Scientist: What kind of surface does this nanobody cover on its target, a putative LuxR family regulatory protein from Pseudomonas sp. M47T1?

Colleague: A mostly helical one, mixing charged, polar and hydrophobic side chains. All structures and outcomes here are computed, not measured.

Scientist: The target sequence is: MVHSGRGVSSVLSLVRSQDEISIGEFYDKAGDVLWLANLVHNALAIRIDTAVQQQLADSAAEAGLSPREREVLKWTAQGLTSVDVAKVLQLSERTVNFHIARCIEKLGVCNKLSAVVRAVLCGLI

The starting nanobody is: DVQLQESGGGLVQAGGSLRLSCAASGSILSFLLIGWWRQAPGKEREFVARILDGKNPYLADSVKGRFTISIDSAENTLALQMNRLKPEDTAVYYCFAIRGGRYWGQGTQVTVSS

This is the structural model for those sequences.
């Protein structure tokens, strides 16, 4: 599941910041406002998502995760099995499992699920 | 605003030991990440060791078994104990931290003579 739904709330918060709108004006303009907010949301989400992905990648590198380890965790967090991750990254399943084991060690956890959770909570993926 | 100050660098013979310290402004346990990177002459900066979330240490493979990283919360310092030093450990060692932003110390020179 893509997290783009949360961006609508943040864009509307930015748009709302200054002005009072009458209830009648609100209803007359609600369609236009929603369309514009949706358009602005999509453009901002793309730019924010790119910047966020770079910041997350930088943080992962600073924490000692290799780019490949980070990629394996990202796909695993999307719900892919090691076999499916191997297909996406054009690796063997054995190689994917090696990267998972490295991530488990580096993050100080006991299993793949915990590695994903810790990476998310620490802002690495 | 986080300020990091390294100390403990110097010249040491191969096989010797040094202990680096990094003093931080504010509580060191509040950092998401605090650790050490190093840069040898003519090379890019490389990861050495870090503590994640105040309690999860990790060291690069090249230094495992020789270096130990720890936090002294009472002194509010990060330490890197470097044992069995090799000439290839010669570098400027930088303290690095994340807490809302990224912060680097000024670096401390470690030189290992053969």
């Amino acid at each position: 599941m893509v997290h783009s739904g949360r961006g609508v709330s943040s864009v509307l918060s930015l748009v709302r910041s200054q002005d009072e709108i009458s209830i009648g004006e609100f209803y007359d303009k609600a369609g236009d406002v929603l369309w514009l907010a949706n358009l602005v949301h999509n453009a901002l989400a793309i730019r924010i998502d790119t910047a966020v992905q770079q910041q997350l990648a930088d943080s992962a590198a600073e924490a000692g995760l290799s780019p490949r380890e980070r990629e394996v965790l990202k796909w695993t967090a999307q719900g892919l099995t090691s076999v499916d991750v191997a297909k996406v990254l054009q690796l063997s399943e054995r190689t994917v499992n090696f990267h998972i084991a490295r991530c488990i060690e580096k993050l100080g956890v006991c299993n793949k699920l915990s590695a994903v959770v810790r990476a998310v909570l620490c802002g690495l993926i | 605003d986080v300020q990091l100050q390294e100390s403990g660098g110097g010249l040491v013979q191969a096989g010797g030991s040094l202990r680096l310290s990094c003093a931080a402004s504010g509580s060191i346990l509040s950092f998401l990440l605090i650790g050490w990177w190093r840069q040898a002459p003519g090379k890019e900066r490389e990861f050495v060791a870090r503590i994640l979330d105040g309690k999860n240490p990790y060291l690069a493979d090249s230094v495992k078994g020789r270096f130990t990283i720890s936090i002294d919360s009472a002194e509010n310092t990060l330490a890197l104990q470097m044992n069995r030093l090799k000439p290839e450990d010669t570098a400027v060692y930088y303290c690095f931290a994340i807490r809302g932003g990224r912060y680097w110390g000024q670096g401390t020179q470690v030189t290992v003579s053969s």

Numbering runs sequentially along each chain, with no antibody scheme. Each mutation is made in the binder, on the best design so far, which we call the template.

Colleague: The starting template has no reliably predicted placement on the target, so we cannot say what its residues touch.

Scientist: Take R102->L, in CDR3. What is the consequence for binding?

Colleague: Reduced binding is predicted. The mutation trades a positive charge for a hydrophobic group, but the placement stays uncertain, so no contact explains the loss.

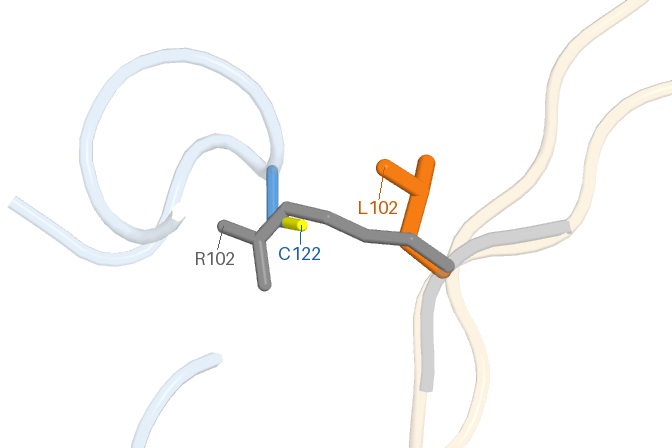
R102->L near target C122, with the old binder overlaid on the new pose; close-ups show old side chains gray, new ones orange and target residues blue. Here and below, any dashes link polar atoms that lie close in one sampled model; the discussion ignores those that don't recur across predictions.

Scientist: True or false: D53->Y, in CDR2, would outperform the template.

Colleague: False, it is predicted to underperform. With an aromatic ring replacing the acid, the binder still has no settled position.

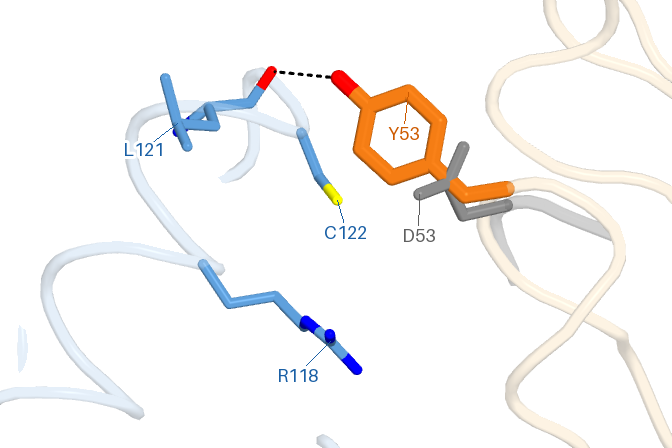
D53->Y with target R118, L121 and C122.

Scientist: How would you describe the impact of D53->S together with R102->E?

Colleague: Negative, the predictions suggest. One charge is removed and another reversed, and the docking remains too doubtful to blame either.

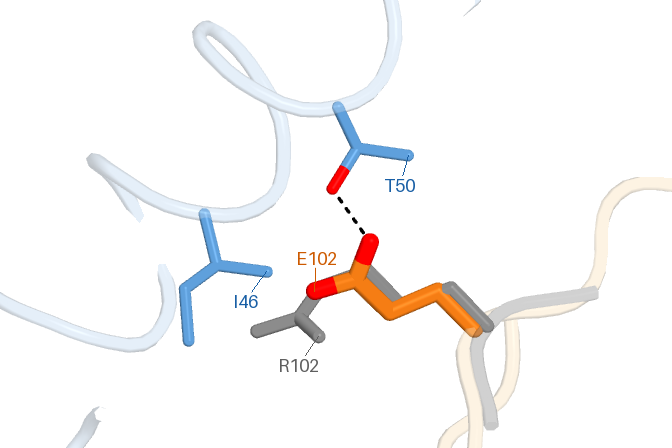
R102->E with target I46 and T50, the old binder overlaid on the new pose.

Scientist: Is the CDR3 pair F96->Y and R102->G likely to be harmful?

Colleague: Yes, it is predicted to be. Adding a hydroxyl and deleting a long side chain yields no dependable interface to interpret.

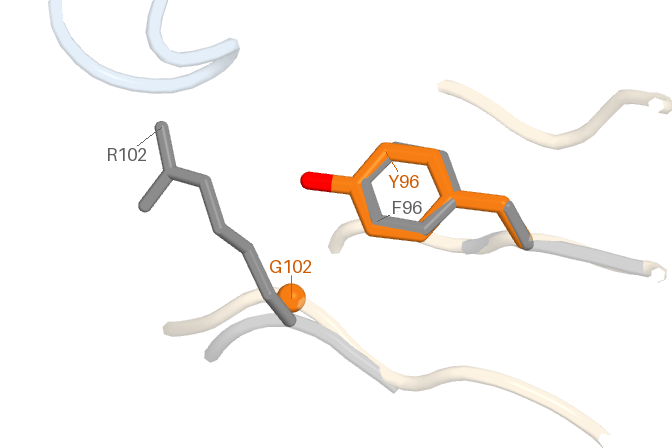
R102->G and F96->Y, the old binder overlaid on the new pose, with no target residue close enough to draw.

Scientist: Does L52->M, in CDR2, compromise binding?

Colleague: Yes, in the prediction it does. Methionine is hydrophobic too, and more flexible, but there are no trustworthy contacts to supply a reason.

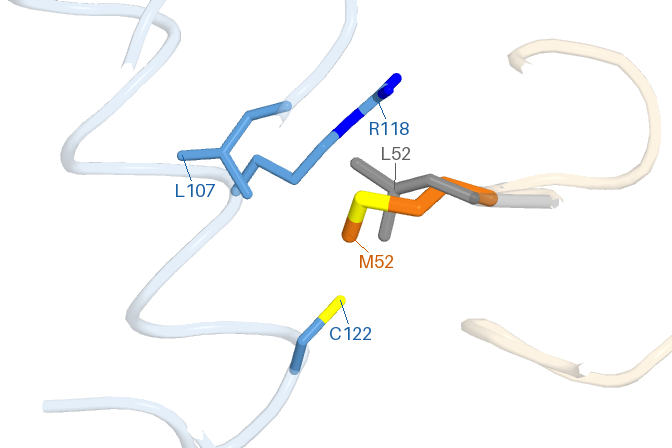
L52->M with target L107, R118 and C122, the old binder overlaid on the new pose.

Scientist: What is the net effect of L33->V in CDR1 with Y58->N in CDR2?

Colleague: A predicted net loss. Both side chains shrink, the placement is unresolved, and their effects cannot be separated.

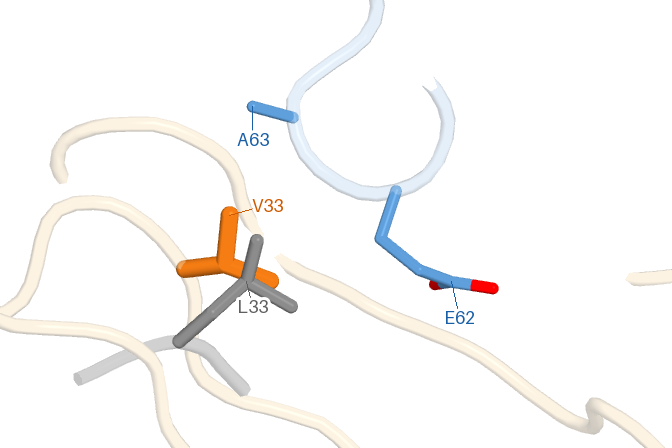
L33->V with target E62 and A63.

Scientist: What does F96->E, an acid replacing a ring in CDR3, do to binding?

Colleague: It is expected to reduce it, again without a credible pose to show why.

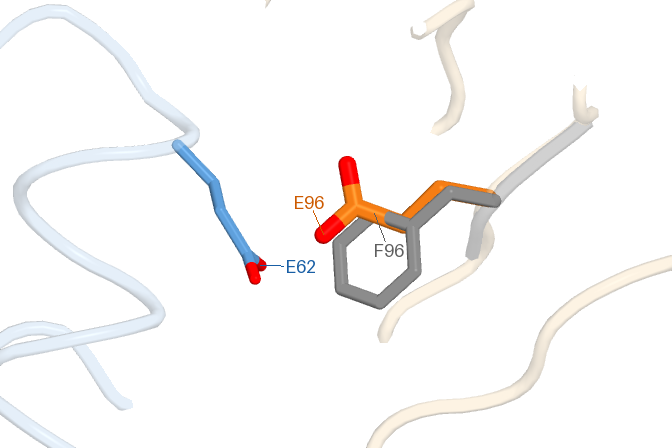
F96->E with target E62, the old binder overlaid on the new pose.

Scientist: Would I34->V in CDR1 with D53->N in CDR2 outperform the template?

Colleague: No, it is predicted to underperform. These conservative swaps leave the binder's position undefined, and the starting sequence remains the template.

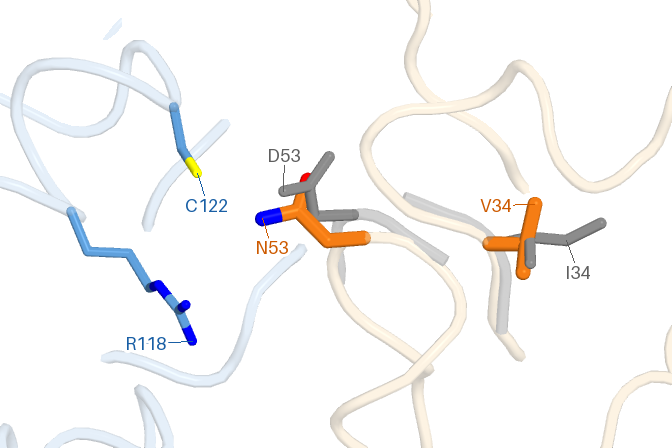
D53->N and I34->V with target R118 and C122.

Scientist: How would you describe the impact of D53->S with N56->Y, both in CDR2?

Colleague: Positive, by the predictions, and a credible pose appears. Binder Y56 lies against target R118 and hydrogen-bonds to it, while S53 just grazes target C122. Tyrosine suits arginine, offering a flat ring to lean on and a hydroxyl for hydrogen bonding. That may anchor the loop, but neither mutation is tested alone, so the credit is shared. Both go into the template.

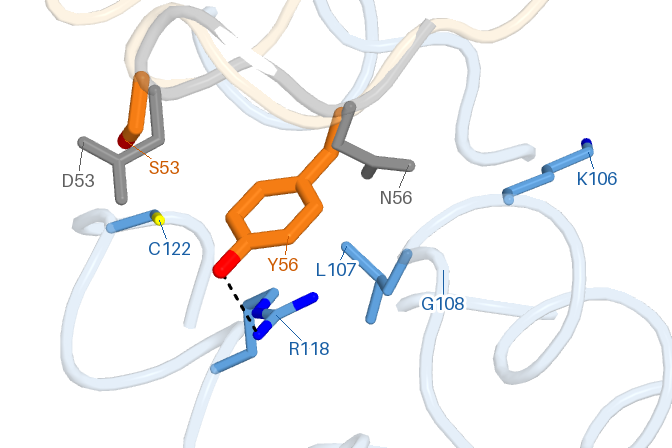
N56->Y and D53->S with target K106, L107, R118 and C122.

Scientist: Binder I98, in CDR3, only brushes target S59 and E62. Is I98->R likely to be harmful?

Colleague: No, it is predicted to be beneficial. R98 forms a salt bridge with E62 and a hydrogen bond to S59, and binder L33 now packs against E62. A long, positive side chain probably suits this polar, acidic spot better than a hydrocarbon. R98 joins the template.

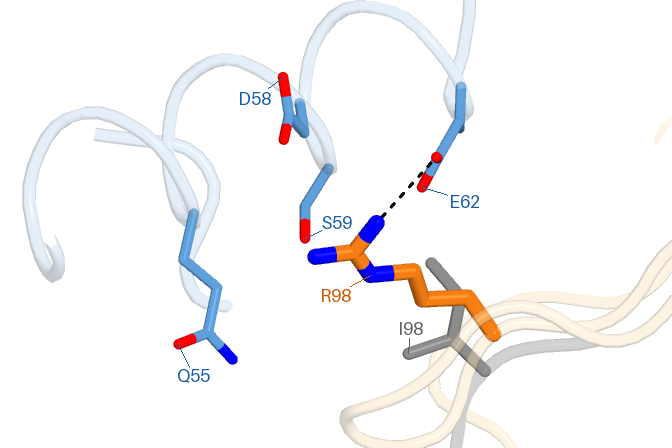
I98->R with target Q55, D58, S59 and E62.

Scientist: Binder L52 rests against target C122. Does L52->V compromise binding?

Colleague: Yes, the predicted loss is large, and the pose becomes unreliable. Valine is shorter and may not reach the cysteine well. The longer methionine also loses, albeit in the starting sequence, so leucine's shape may matter as well as its hydrophobicity.

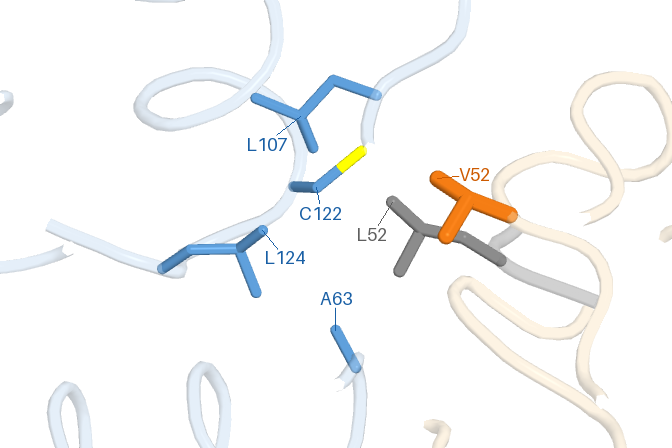
L52->V with target A63, L107, C122 and L124.

Scientist: Binder R50, in CDR2, hydrogen-bonds to the backbone of target A63 and K106 and packs against A63. What is the net effect of R50->L?

Colleague: A large predicted loss, with no dependable placement left. Leucine's side chain cannot donate hydrogen bonds, which probably costs both backbone links.

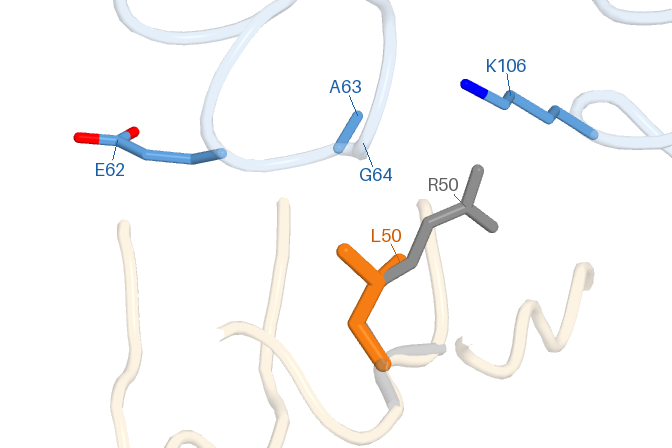
R50->L overlaid on the earlier design's pose, with target E62, A63, G64 and K106.

Scientist: And the consequence of R50->M, replacing that same backbone-binding arginine?

Colleague: Greatly reduced binding is predicted, and the docking is again uncertain. Methionine is long and flexible but has no donor, suggesting that packing alone is insufficient.

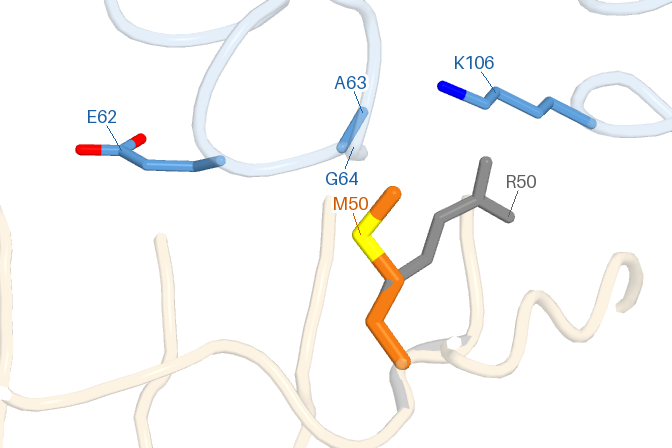
R50->M overlaid on the earlier design's pose, with target E62, A63, G64 and K106.

Scientist: Binder Y56 holds target R118, while Y58 hydrogen-bonds to target R102 and lies against K106. True or false: Y56->Q with Y58->D would outperform the template.

Colleague: False, it is predicted to fall far short, with no settled pose. An acid might seem apt beside positive residues, but losing both rings probably removes needed packing. We cannot tell which mutation costs more.

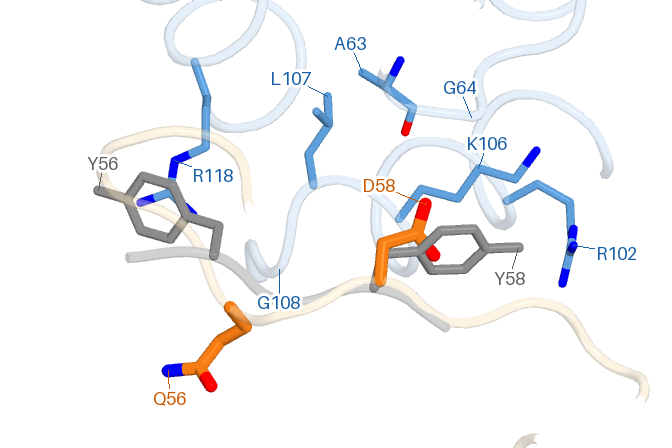
Y58->D and Y56->Q overlaid on the earlier design's pose, with target R102, K106 and R118 among the residues drawn.

Scientist: Back to binder R50 and its bonds to the target's A63 and K106 backbone. What is the impact of R50->K?

Colleague: Strongly negative in the prediction, and the placement becomes doubtful. Lysine keeps the charge, yet fails like leucine and methionine. The likely requirement is arginine's broad guanidinium group, which can donate to two separate backbone carbonyls at once.

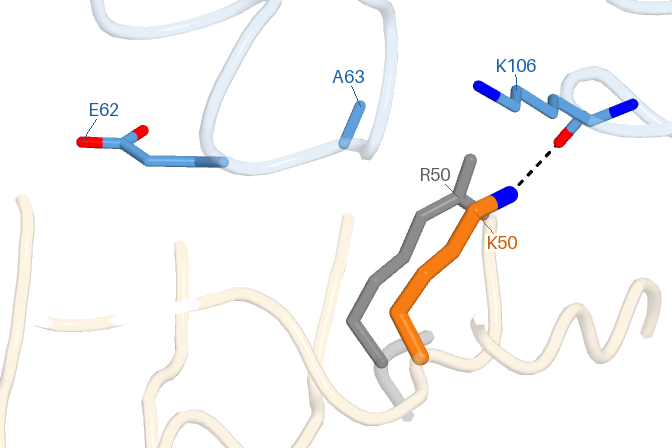
R50->K with target E62, A63 and K106.

Scientist: Binder L32, in CDR1, and L52 both press on target C122. Is L32->D with L52->V likely to be harmful?

Colleague: Yes, harm is predicted. D32 makes no lasting contact and V52 scarcely reaches C122, although binder R102 gains a hydrogen bond to target S59. Losing hydrophobic cover over the cysteine is a plausible cause. The contacts do not clearly explain why the drop is milder than with L52->V alone.

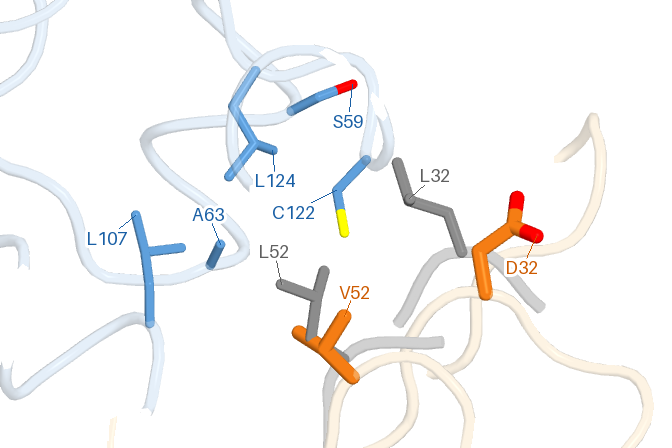
L52->V and L32->D with target S59, A63, L107, C122 and L124.

Scientist: Binder G100, in CDR3, has no consistent contact with the target. Does G100->E compromise binding?

Colleague: No, it is predicted to roughly match the template. The glutamate finds no stable partner either, probably remaining in solvent. The template keeps glycine.

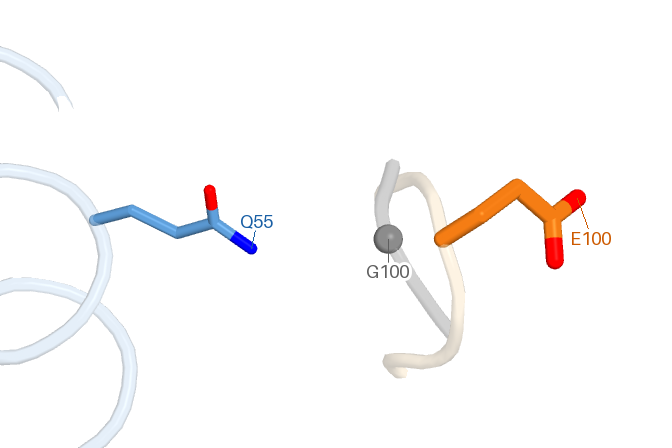
G100->E with target Q55.

Scientist: Binder L33, in CDR1, packs against target E62 and A63. What is the net effect of L33->I?

Colleague: A large predicted gain. I33 keeps both contacts and adds target S59. Elsewhere, binder G100's backbone gains a hydrogen bond to target Q55, while R98 loses its bond to S59. Isoleucine is the same size as leucine but branches nearer the backbone, which may fit this helix better. Valine branches there too and loses earlier, but it is smaller and comes with Y58->N in the starting sequence. I33 is kept.

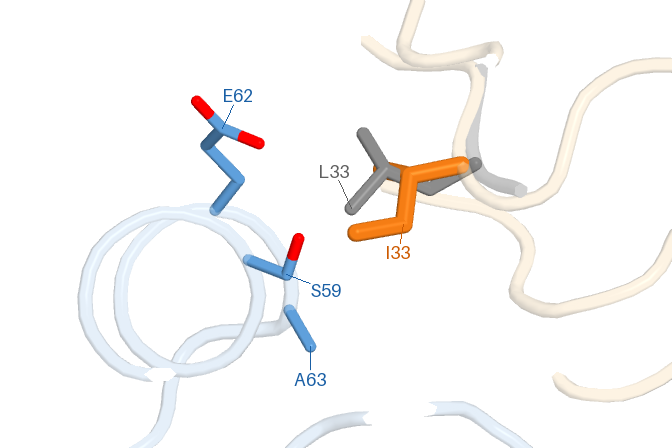
L33->I with target S59, E62 and A63.

Scientist: Which design is best overall?

Colleague: That one, carrying L33->I, D53->S, N56->Y and I98->R. It has a confidently modelled interface and is predicted to bind far better than the start.

Its sequence is: DVQLQESGGGLVQAGGSLRLSCAASGSILSFLIIGWWRQAPGKEREFVARILSGKYPYLADSVKGRFTISIDSAENTLALQMNRLKPEDTAVYYCFARRGGRYWGQGTQVTVSS

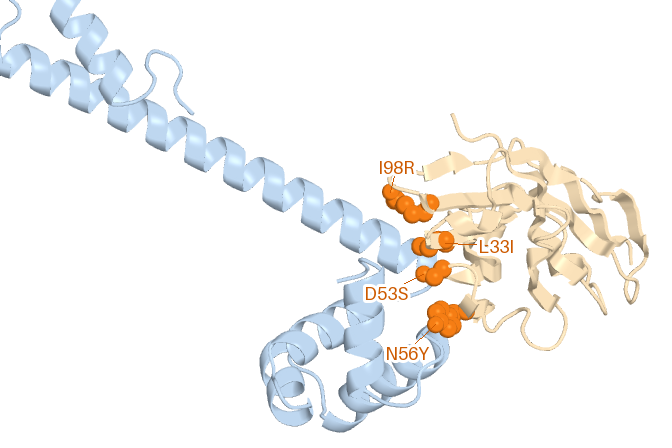
The final complex, target pale blue and binder pale orange, with side chains that differ from the start as orange spheres.

Scientist: So what does this target want from a binder?

Colleague: The predictions favor arginine at binder position 50, bridging the backbone of target A63 and K106. They favor isoleucine at 33 against the target's S59, E62 and A63, and leucines at 32 and 52 over its C122. Tyrosines at 56 and 58 suit the target's basic patch of R118, R102 and K106, with serine at 53 alongside. Target E62 draws positive partners, forming salt bridges with binder R98 and R102, while binder F96 packs against it.

The framework also makes contacts, though no mutation tests them. Binder F47 rests on target G64, D61 pairs with target R102, and K64 pairs with target E105 despite sitting near the like charge of target R102.

The predictions argue against replacing binder R50, even with lysine, shortening L52, thinning the hydrophobic cover on target C122, or exchanging both tyrosines for smaller polar residues. An acid at binder position 100 offers no predicted benefit.